The target is an NYN domain-containing protein from Limnoraphis robusta. The site of interest combines helical surface, neighbouring loops and part of a strand, and the binder is an antibody Fv. All structures and outcomes here come from computational prediction, not measurement, and real binding may differ.

Target sequence: MKTNRRVLILADSDNTFLSAQSFNRKVDWLQIRDYLADSNEGRELIEMVIYVGLPPARERFIEQRKTKEKFIYWAKSNGFLVVPKEGKAKGEDFETNIDIVMAMDAIELALEVRPDIVVLVTGDSDFAYLAEKLRRRGIRVECFG

Starting design: VH: DVQLQESGPSLVKPSQTLSLTCSVTGDSSNYVYWSWIRKFPGNRLEYMGYVDSSDFTYYNPSLKSRISITRDTSKNQYYLDLNSVTTEDTATYYCANGSLDYWGQGTLVTVSA VL: DIVLTQSPATLSVTPGNSVSLSCRASQSIFPFLHWYQQKSHESPRLLIKFASRLVSGIPSRFSGSGSGTDFTLSINSVETEDFGMYFCQQSFATPYTFGGGTKLEIK

Predicted starting complex, target first:
């Protein structure tokens, strides 16, 4: 008898179709979790980790930062693990290195947790090398985004 | 496993507020938000909105400031208020869980003078 | 709002034959497309979730397929209890929207 496949989901909230305009659509994260770790498809969720880029604590970013902090609170309350990453100001905008943090966490968690499947939720296609390293460890990698 | 039932008046006069209750029984512990949907004569379905476990709401812009969805978790009940109704609000009203896989039986509400 | 266009509006079929019902979205929504059956005097019943996933308890003669904007519900060997209305529904974006429905009726 085969047990359910154990699924670890890592999501870049800033680089999905659910990005910044989608914080008002927070329940959509629930359906994405259900879709990717559907028990009717023989899957068991280990964790879903959401990476959130926070703009720096500067006046021009105050409202955007407050919105993201509300999302973080909601997500933690609804069983998501959340990794906030402080951004650095860059001209009129800010930048975060969510891709790097997510890739490092994917490898670290894969070694500690040993999932059957890692799902990367992102609009960015630059995770090919990460996927190769995980596959060498017998882990199936799926991309959603 | 979970059962939903709508209750409220079957006849409402124009300009009044339509108020409905959704009562949820069974194991609702895995469901985090609850929706209202209506079906007009002629088989057109319209998603009205939801309320989640943190009292956040979403309302269809077509209903704008006329709609309010609230909850009483201690009674496991969810409420729809639709203000200033017209005959165009005549429909069968359903409550459902957030993913719309469990629906109530529906209640026909007629708006007529 | 995302518009879902179902065709045909009415489909007449002799029991035992197979049919396909179409749902077309005004933008890409895969996989957030779901199929419902509604018989007279009943509430909608979910048949297929996420385009192709058969819901537990639904007969295996039902299947769903599609991607992007074009989705199909297939019924192999239609049975008499299958007659009624069929709706597609998208959960890709709020407001969630429904198709206009296809009436499956006996020929």
């Amino acid at each position: 008898m085969k047990t359910n496949r154990r699924v670890l989901i890592l999501a870049d909230s800033d680089n999905t179709f659910l990005s910044a305009q989608s914080f008002n659509r927070k329940v959509d994260w629930l359906q994405i979790r259900d879709y990717l770790a559907d028990s009717n498809e023989g899957r068991e969720l280990i964790e879903m980790v959401i990476y959130v880029g926070l703009p720096p604590a500067r006046e021009r970013f105050i409202e955007q930062r407050k919105t993201k902090e509300k999302f973080i609170y909601w997500a933690k309350s609804n069983g998501f693990l959340v990794v906030p990453k402080e951004g650095k100001a860059k001209g009129e905008d800010f930048e975060t290195n969510i891709d790097i943090v997510m890739a490092m966490d994917a490898i670290e968690l894969a070694l500690e947790v040993r999932p059957d499947i890692v799902v990367l939720v992102t609009g960015d296609s630059d995770f090919a090398y990460l996927a190769e390293k995980l596959r060498r460890r017998g882990i199936r990698v799926e991309c959603f985004g | 496993d979970v059962q939903l039932q709508e209750s409220g008046p079957s006849l409402v006069k124009p300009s009044q507020t339509l108020s409905l209750t959704c009562s949820v029984t069974g194991d609702s512990s895995n469901y985090v938000y609850w929706s209202w949907i209506r079906k007009f004569p002629g088989n057109r379905l319209e998603y009205m909105g939801y309320v989640d476990s943190s009292d956040f709401t979403y309302y269809n812009p077509s209903l704008k400031s006329r709609i309010s969805i609230t909850r009483d978790t201690s009674k496991n009940q969810y409420y729809l208020d639709l203000n200033s109704v017209t005959t165009e609000d005549t429909a069968t009203y359903y409550c459902a869980n957030g993913s719309l896989d469990y629906w109530g039986q529906g209640t026909l509400v007629t708006v007529s003078a | 709002d995302i518009v879902l266009t179902q065709s045909p509006a009415t489909l007449s079929v002799t029991p035992g034959n197979s049919v396909s019902l179409s749902c077309r979205a005004s933008q890409s929504i895969f996989p957030f497309l779901h199929w419902y059956q509604q018989k007279s005097h009943e509430s909608p019943r979910l048949l297929i979730k996420f385009a192709s996933r058969l819901v537990s308890g639904i007969p295996s003669r039902f299947s769903g397929s599609g991607s992007g904007t074009d989705f199909t519900l297939s019924i192999n060997s239609v049975e008499t209890e299958d007659f009624g209305m069929y709706f597609c529904q998208q959960s890709f974006a709020t407001p969630y929207t429904f198709g206009g429905g296809t009436k499956l009726e006996i020929k």

Numbering runs sequentially along each chain and follows no antibody convention. Binder residues are labelled heavy or light, and all others belong to the target.

In the starting model, the light chain lies against the target's helical Gln31, Ile32 and Tyr35 and the nearby Phe17 and Phe144, while light Lys49 and light Arg53 form salt bridges with Asp38. The heavy chain meets Lys26, Val27, Leu30 and Trp74. This design is the first incumbent, the standard against which a candidate is compared.

Introduced into this binder, heavy Asn30Gly + heavy Ser99Asn is predicted to be neutral for binding. Heavy position 30, in CDR-H1, makes no lasting contact as either residue. In CDR-H3, heavy Asn99 reaches slightly farther than the serine but only grazes Asp34. The interface gains little, and the incumbent stays.

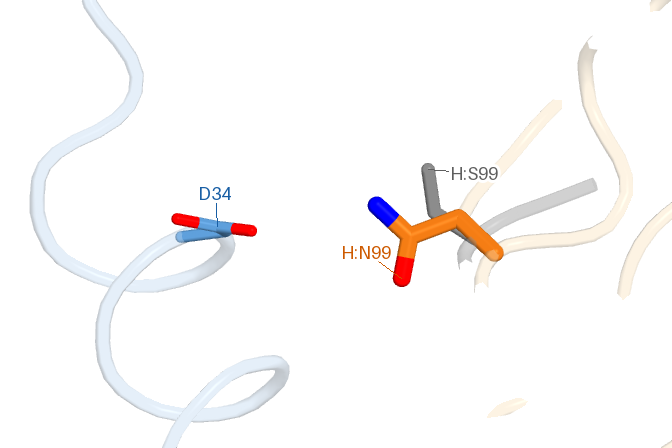
Heavy Ser99Asn beside target Asp34, with the old side chain in gray, the new one in orange and the target in blue. The close-ups each come from a single predicted structure, whose polar contacts are dashed; a bond that most other predictions lack is treated as absent in the text.

The heavy Asp52Ser + heavy Phe56Arg variant, set against the incumbent, is expected to be a weaker binder. In CDR-H2, heavy position 52 loses a faint contact with Trp74, and heavy position 56 trades packing on Lys26 and Trp74 for packing on Tyr73 and Trp74. Arginine can stack on aromatic rings, but it brings a charge that finds no salt bridge here. Light Phe32 also leaves Phe17, and light Ser91 loses its backbone hydrogen bond to Gln31. Neither substitution is kept.

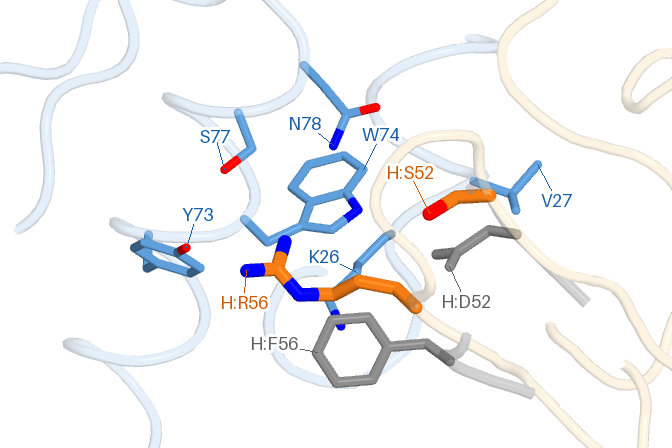
Heavy Phe56Arg + heavy Asp52Ser near target Lys26, Tyr73 and Trp74.

The candidate heavy Tyr31Gln + heavy Val32Glu + light Ala93Ile is judged better in predicted binding. Heavy position 31 stays clear of the target, while heavy Glu32 exchanges the valine's packing on Leu30 for a salt bridge with Arg33. In CDR-L3, where alanine only brushed Arg25, the larger light Ile93 packs against Arg25 and Val27. The pose shifts, bringing light Phe30 onto Phe17 and Phe144 and heavy Phe56 onto Tyr73, as heavy Tyr33 and heavy Tyr50 release Val27. Credit cannot be divided among the substitutions, and all three enter the new incumbent.

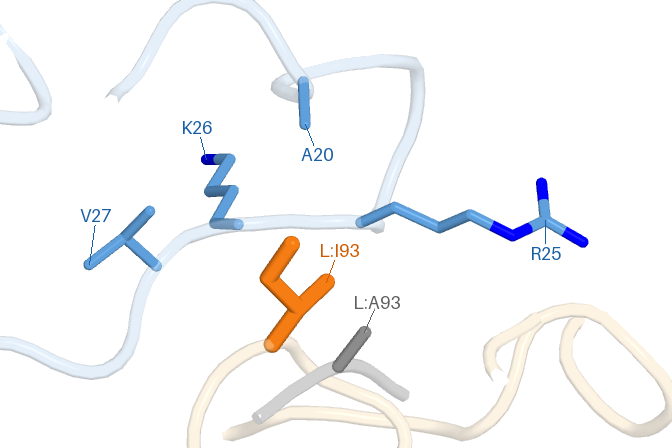
Light Ala93Ile alongside target Arg25, Lys26 and Val27.

Per the model, heavy Ser54Asn + heavy Ser99Asn probably enhances recognition of the target. Heavy Ser54 only skimmed Ser77, whereas the longer asparagine hydrogen-bonds to its backbone. Heavy Asn99 bonds to Gln31, which the serine did not reach, and light Lys49 regains its salt bridge with Asp38. Heavy Ser99Asn brought no evident gain in its earlier pairing, so either heavy Asn54 matters more or the shifted pose gives heavy Asn99 a better partner. Both are carried forward.

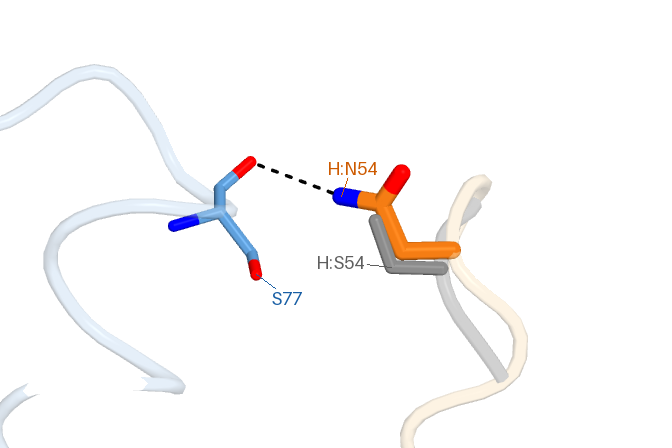
Heavy Ser54Asn next to target Ser77.

Heavy Tyr33Glu + heavy Asn99Arg is, by prediction, a neutral change for binding. Heavy Glu33 retains only a trace of the tyrosine's packing on Leu30, and heavy Arg99 replaces the hydrogen bond to Gln31 with a salt bridge to Asp34. Elsewhere, light Asp1 pairs with Arg25 and light His34 bonds to Gln31, but heavy Glu32 parts from Arg33. Gains and losses appear to cancel, and the incumbent is unchanged.

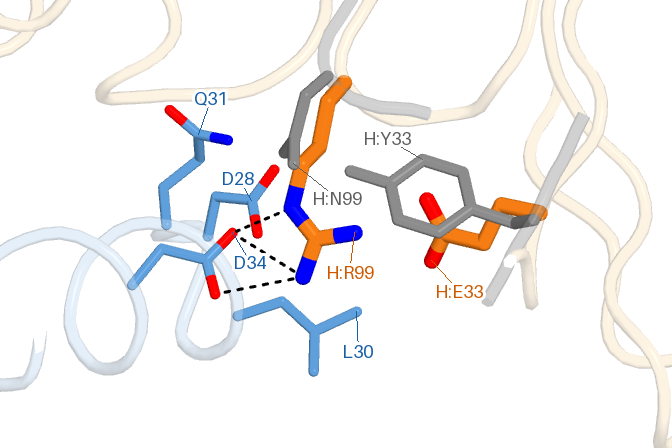
Heavy Asn99Arg + heavy Tyr33Glu facing target Leu30, Gln31 and Asp34.

Set against the incumbent, light Phe32Trp + light Tyr96Thr is modelled as a much weaker binder. In CDR-L1, light Trp32 touches the same residues as the phenylalanine: Gln31, Ile32, Tyr35 and Phe144. Its added bulk may displace its neighbours, since light Pro31 leaves Phe144 and light Phe30 leaves Gly145. The short light Thr96 cannot maintain the tyrosine's hydrogen bond to Asp28, and light Ile93 slips off Val27. Either substitution could be responsible, and both are dropped.

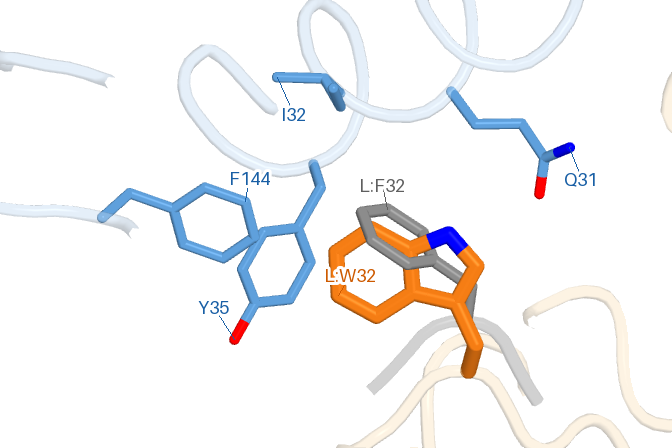
Light Phe32Trp against target Gln31, Ile32, Tyr35 and Phe144.

For light Phe30Tyr + light Phe32Trp + light Ser91Ala, computed binding is far worse. Light Tyr30 loses the phenylalanine's packing on Phe17, Phe144 and Gly145, although light Trp32 now extends to Phe17. Light Ala91 lacks the hydroxyl with which serine bonded to Gln31. The heavy chain recovers contacts with Val27 and Leu30 but gives up Ser77 and the bond from heavy Asn99 to Gln31. Light Trp32 is common to this candidate and the previous one, which casts suspicion on its size without isolating it. The incumbent stands.

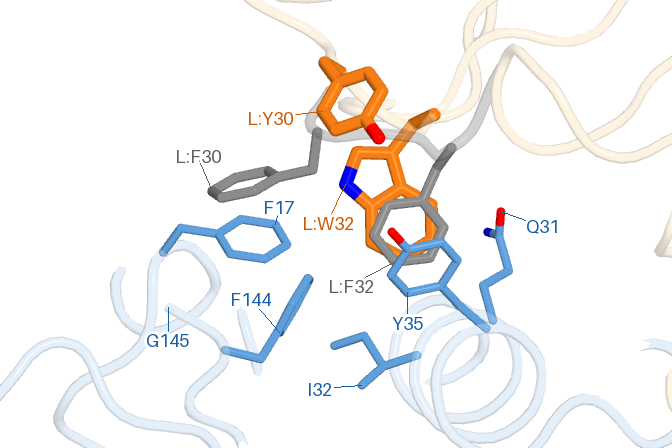
Light Phe32Trp + light Phe30Tyr near target Phe17, Tyr35, Phe144 and Gly145.

According to the model, light Phe30Ser + light Phe92Tyr + light Thr94Val probably impairs recognition. Light Ser30 loses the patch around Phe17 and Phe144, as tyrosine did, suggesting that this spot suits a large ring with no polar group. Light Tyr92 keeps Phe17 but leaves Val27, and its backbone bonds to Arg25 instead of Asp28. Light Val94 loses the threonine's hydrogen bonds to the Lys26 backbone. The pose shifts, the heavy chain again lets go of Ser77, and the candidate is set aside.

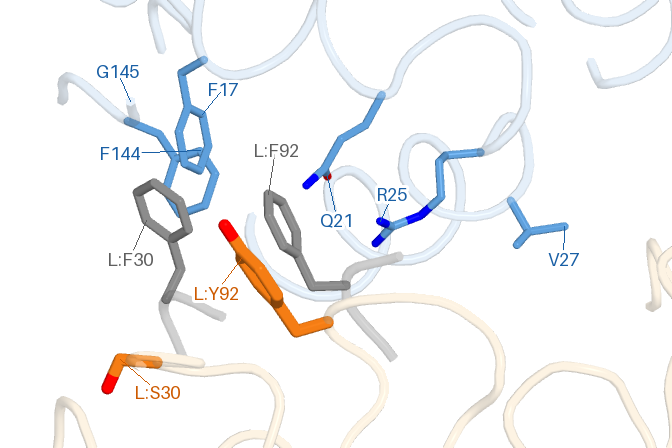
Light Phe92Tyr + light Phe30Ser near target Phe17, Arg25, Val27 and Phe144.

Placed in the incumbent, heavy Phe56Trp + light Arg53Lys is a large predicted setback for binding. Heavy Trp56 keeps Tyr73 and Trp74 but loses Ser77. In CDR-L2, light Lys53 still packs on Tyr35 and forms salt bridges with Glu41 as well as Asp38. However, it lacks the arginine's hydrogen bond to the Tyr35 backbone, and light Lys49 separates from Asp38. Arginine's broad guanidinium group can serve several acceptors at once, so matching its charge may not be enough. Neither change is adopted.

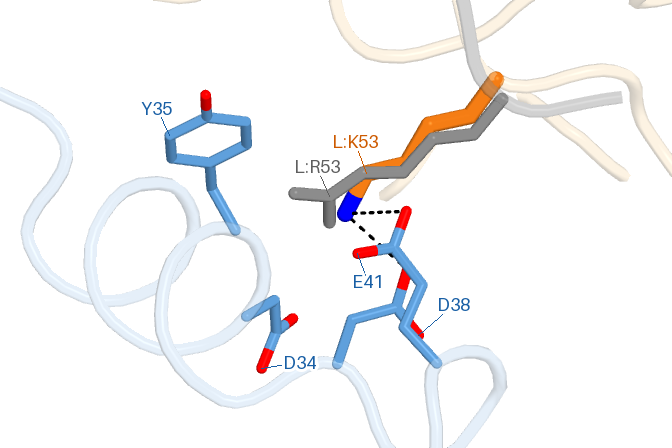
Light Arg53Lys among target Tyr35, Asp38 and Glu41.

The heavy Asn54Asp + light Ile93Val + light Thr94Pro variant is expected to bind much more weakly than the incumbent. Aspartate cannot donate the hydrogen bond that heavy Asn54 made to the Ser77 backbone. The shorter light Val93 loses Lys26 and Val27, and light Pro94, which has no backbone NH, makes neither of the threonine's bonds to Lys26. The pose shifts and heavy Phe56 leaves Tyr73, Trp74 and Ser77. A new salt bridge from heavy Asp52 to Lys26 apparently cannot compensate, and the incumbent remains.

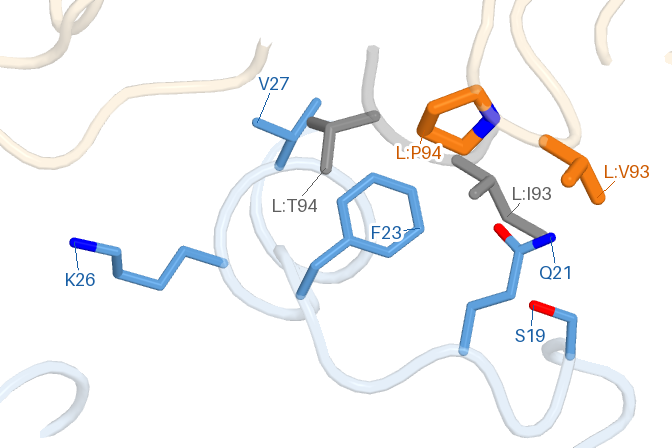
Light Ile93Val + light Thr94Pro near target Phe23, Lys26 and Val27.

With heavy Asp101Ser + light Phe32Leu + light Thr94Phe, modelled binding is judged better. Heavy position 101 has no stable contact before or after. Light Leu32 keeps only Tyr35 among the phenylalanine's partners, yet light His34 now hydrogen-bonds to Gln31 and light Phe50 packs against it, while heavy Asn99 releases it. The smaller side chain may let the light chain settle closer, consistent with the poor showing of tryptophan. Light Phe94 preserves the backbone-to-backbone bond with Lys26 and trades the threonine's side-chain bond for packing on Lys26 and Asp28. The three pass together into the new incumbent.

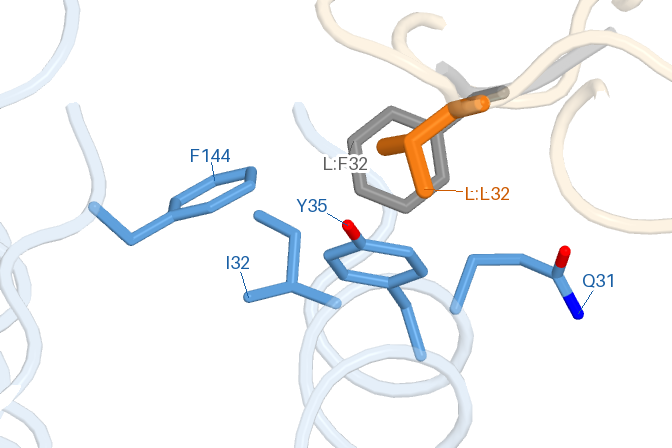
Light Phe32Leu near target Gln31, Ile32, Tyr35 and Phe144.

Per the model, heavy Asn30Gly + heavy Gln31Ile + light Val55Ile probably leaves recognition intact. None of these positions holds a contact with the target in either form, which plausibly explains their tolerance. Light Arg53 adds a salt bridge to Glu41 without a discernible benefit, and the incumbent is retained.

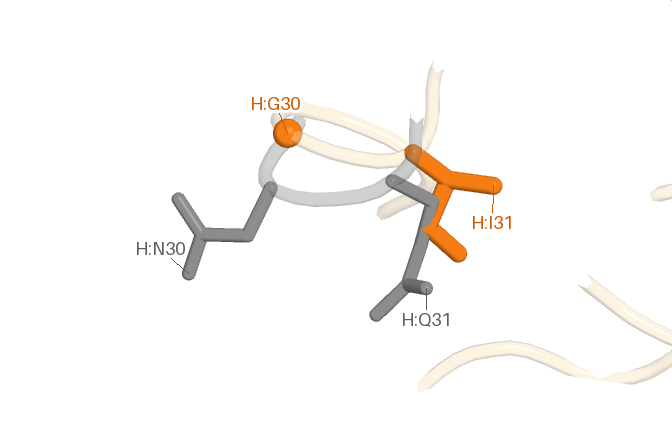
Heavy Asn30Gly + heavy Gln31Ile, with no target residue close enough to be drawn.

Introduced together, heavy Phe56Tyr + light Ser91Tyr + light Phe94His are a major setback for predicted binding. Heavy Tyr56 holds Trp74 but loses Tyr73 and Ser77. Light Tyr91 packs on Gln31 without the serine's hydrogen bond, and light His34 and light Phe50 lose Gln31 too, suggesting that the ring crowds this spot. Light His94 keeps the backbone bond to Lys26 and adds a hydrogen bond to Asp28, but no longer packs on Lys26. The candidate is discarded.

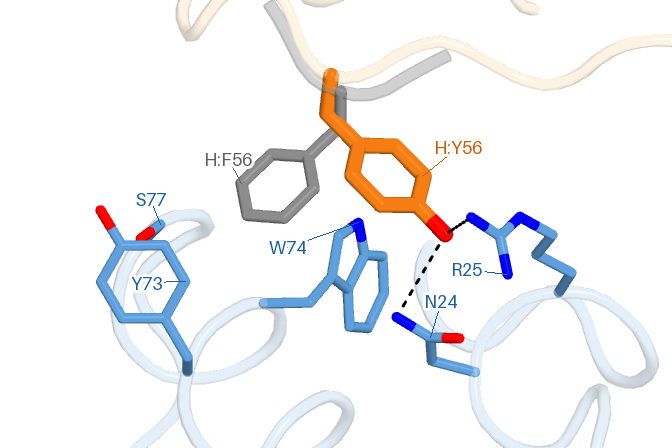
Heavy Phe56Tyr near target Tyr73, Trp74 and Ser77.

The heavy Glu32Leu + heavy Asn54Ser + light Val55Ile variant is computed to be roughly equivalent to the incumbent as a binder. Heavy Glu32 has by now lost its salt bridge, and leucine in its place packs on Leu30. Heavy position 54 only grazes Ser77 as either asparagine or serine, and light position 55 remains out of contact. Polar contacts gained earlier thus need not persist as a design changes. The incumbent stays.

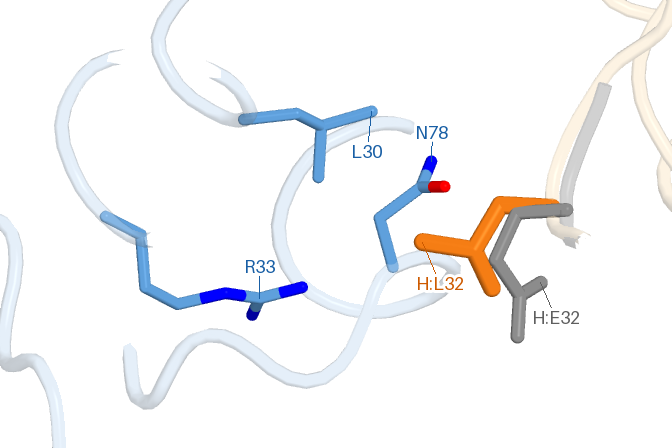
Heavy Glu32Leu near target Leu30 and Arg33.

The best design overall carries heavy Tyr31Gln + Val32Glu + Ser54Asn + Ser99Asn + Asp101Ser and light Phe32Leu + Ala93Ile + Thr94Phe. It is predicted to bind far better than the starting design, and its interface is modelled with confidence.

Final design: VH: DVQLQESGPSLVKPSQTLSLTCSVTGDSSNQEYWSWIRKFPGNRLEYMGYVDSNDFTYYNPSLKSRISITRDTSKNQYYLDLNSVTTEDTATYYCANGNLSYWGQGTLVTVSA VL: DIVLTQSPATLSVTPGNSVSLSCRASQSIFPLLHWYQQKSHESPRLLIKFASRLVSGIPSRFSGSGSGTDFTLSINSVETEDFGMYFCQQSFIFPYTFGGGTKLEIK

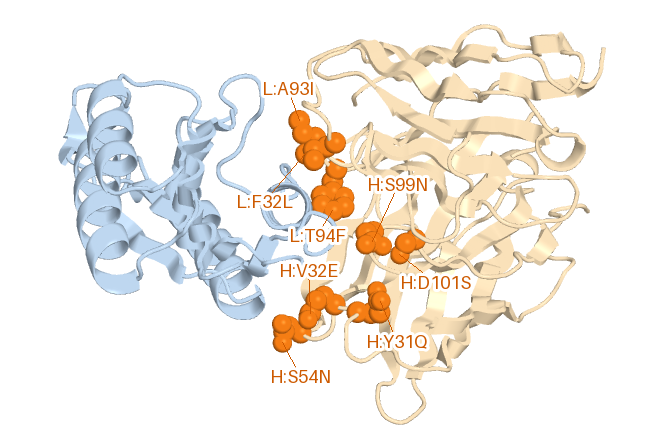
The whole final complex, with the target in pale blue, the binder in pale orange and side chains that differ from the start as orange spheres.

The predictions favor an interface carried mainly by the light chain, though every preference is inferred from grouped substitutions. The target's loop from Lys26 to Asp28 suits hydrophobic side chains at light Phe92, Ile93 and Phe94, backbone hydrogen bonds from light positions 92 and 94, and bonds to Asp28 from light Tyr96 and heavy Tyr33. Gln31 suits compact polar partners, light Ser91 and light His34, with a moderately sized light Leu32 nearby on Tyr35. The acidic Asp38 is met by light Lys49 and light Arg53, the arginine also bonding to the Tyr35 backbone. Plain phenylalanine is favored at light position 30, against Phe17 and Phe144, and at heavy position 56, against Tyr73 and Trp74.

The predictions argue against larger or more polar replacements for those two rings, tryptophan at light 32, alanine or tyrosine at light 91, lysine at light 53, and changes that break the backbone pairing of CDR-L3 with the target's loop. Heavy positions 30 and 31 and light position 55 appear tolerant, and extra salt bridges do not reliably improve predicted binding.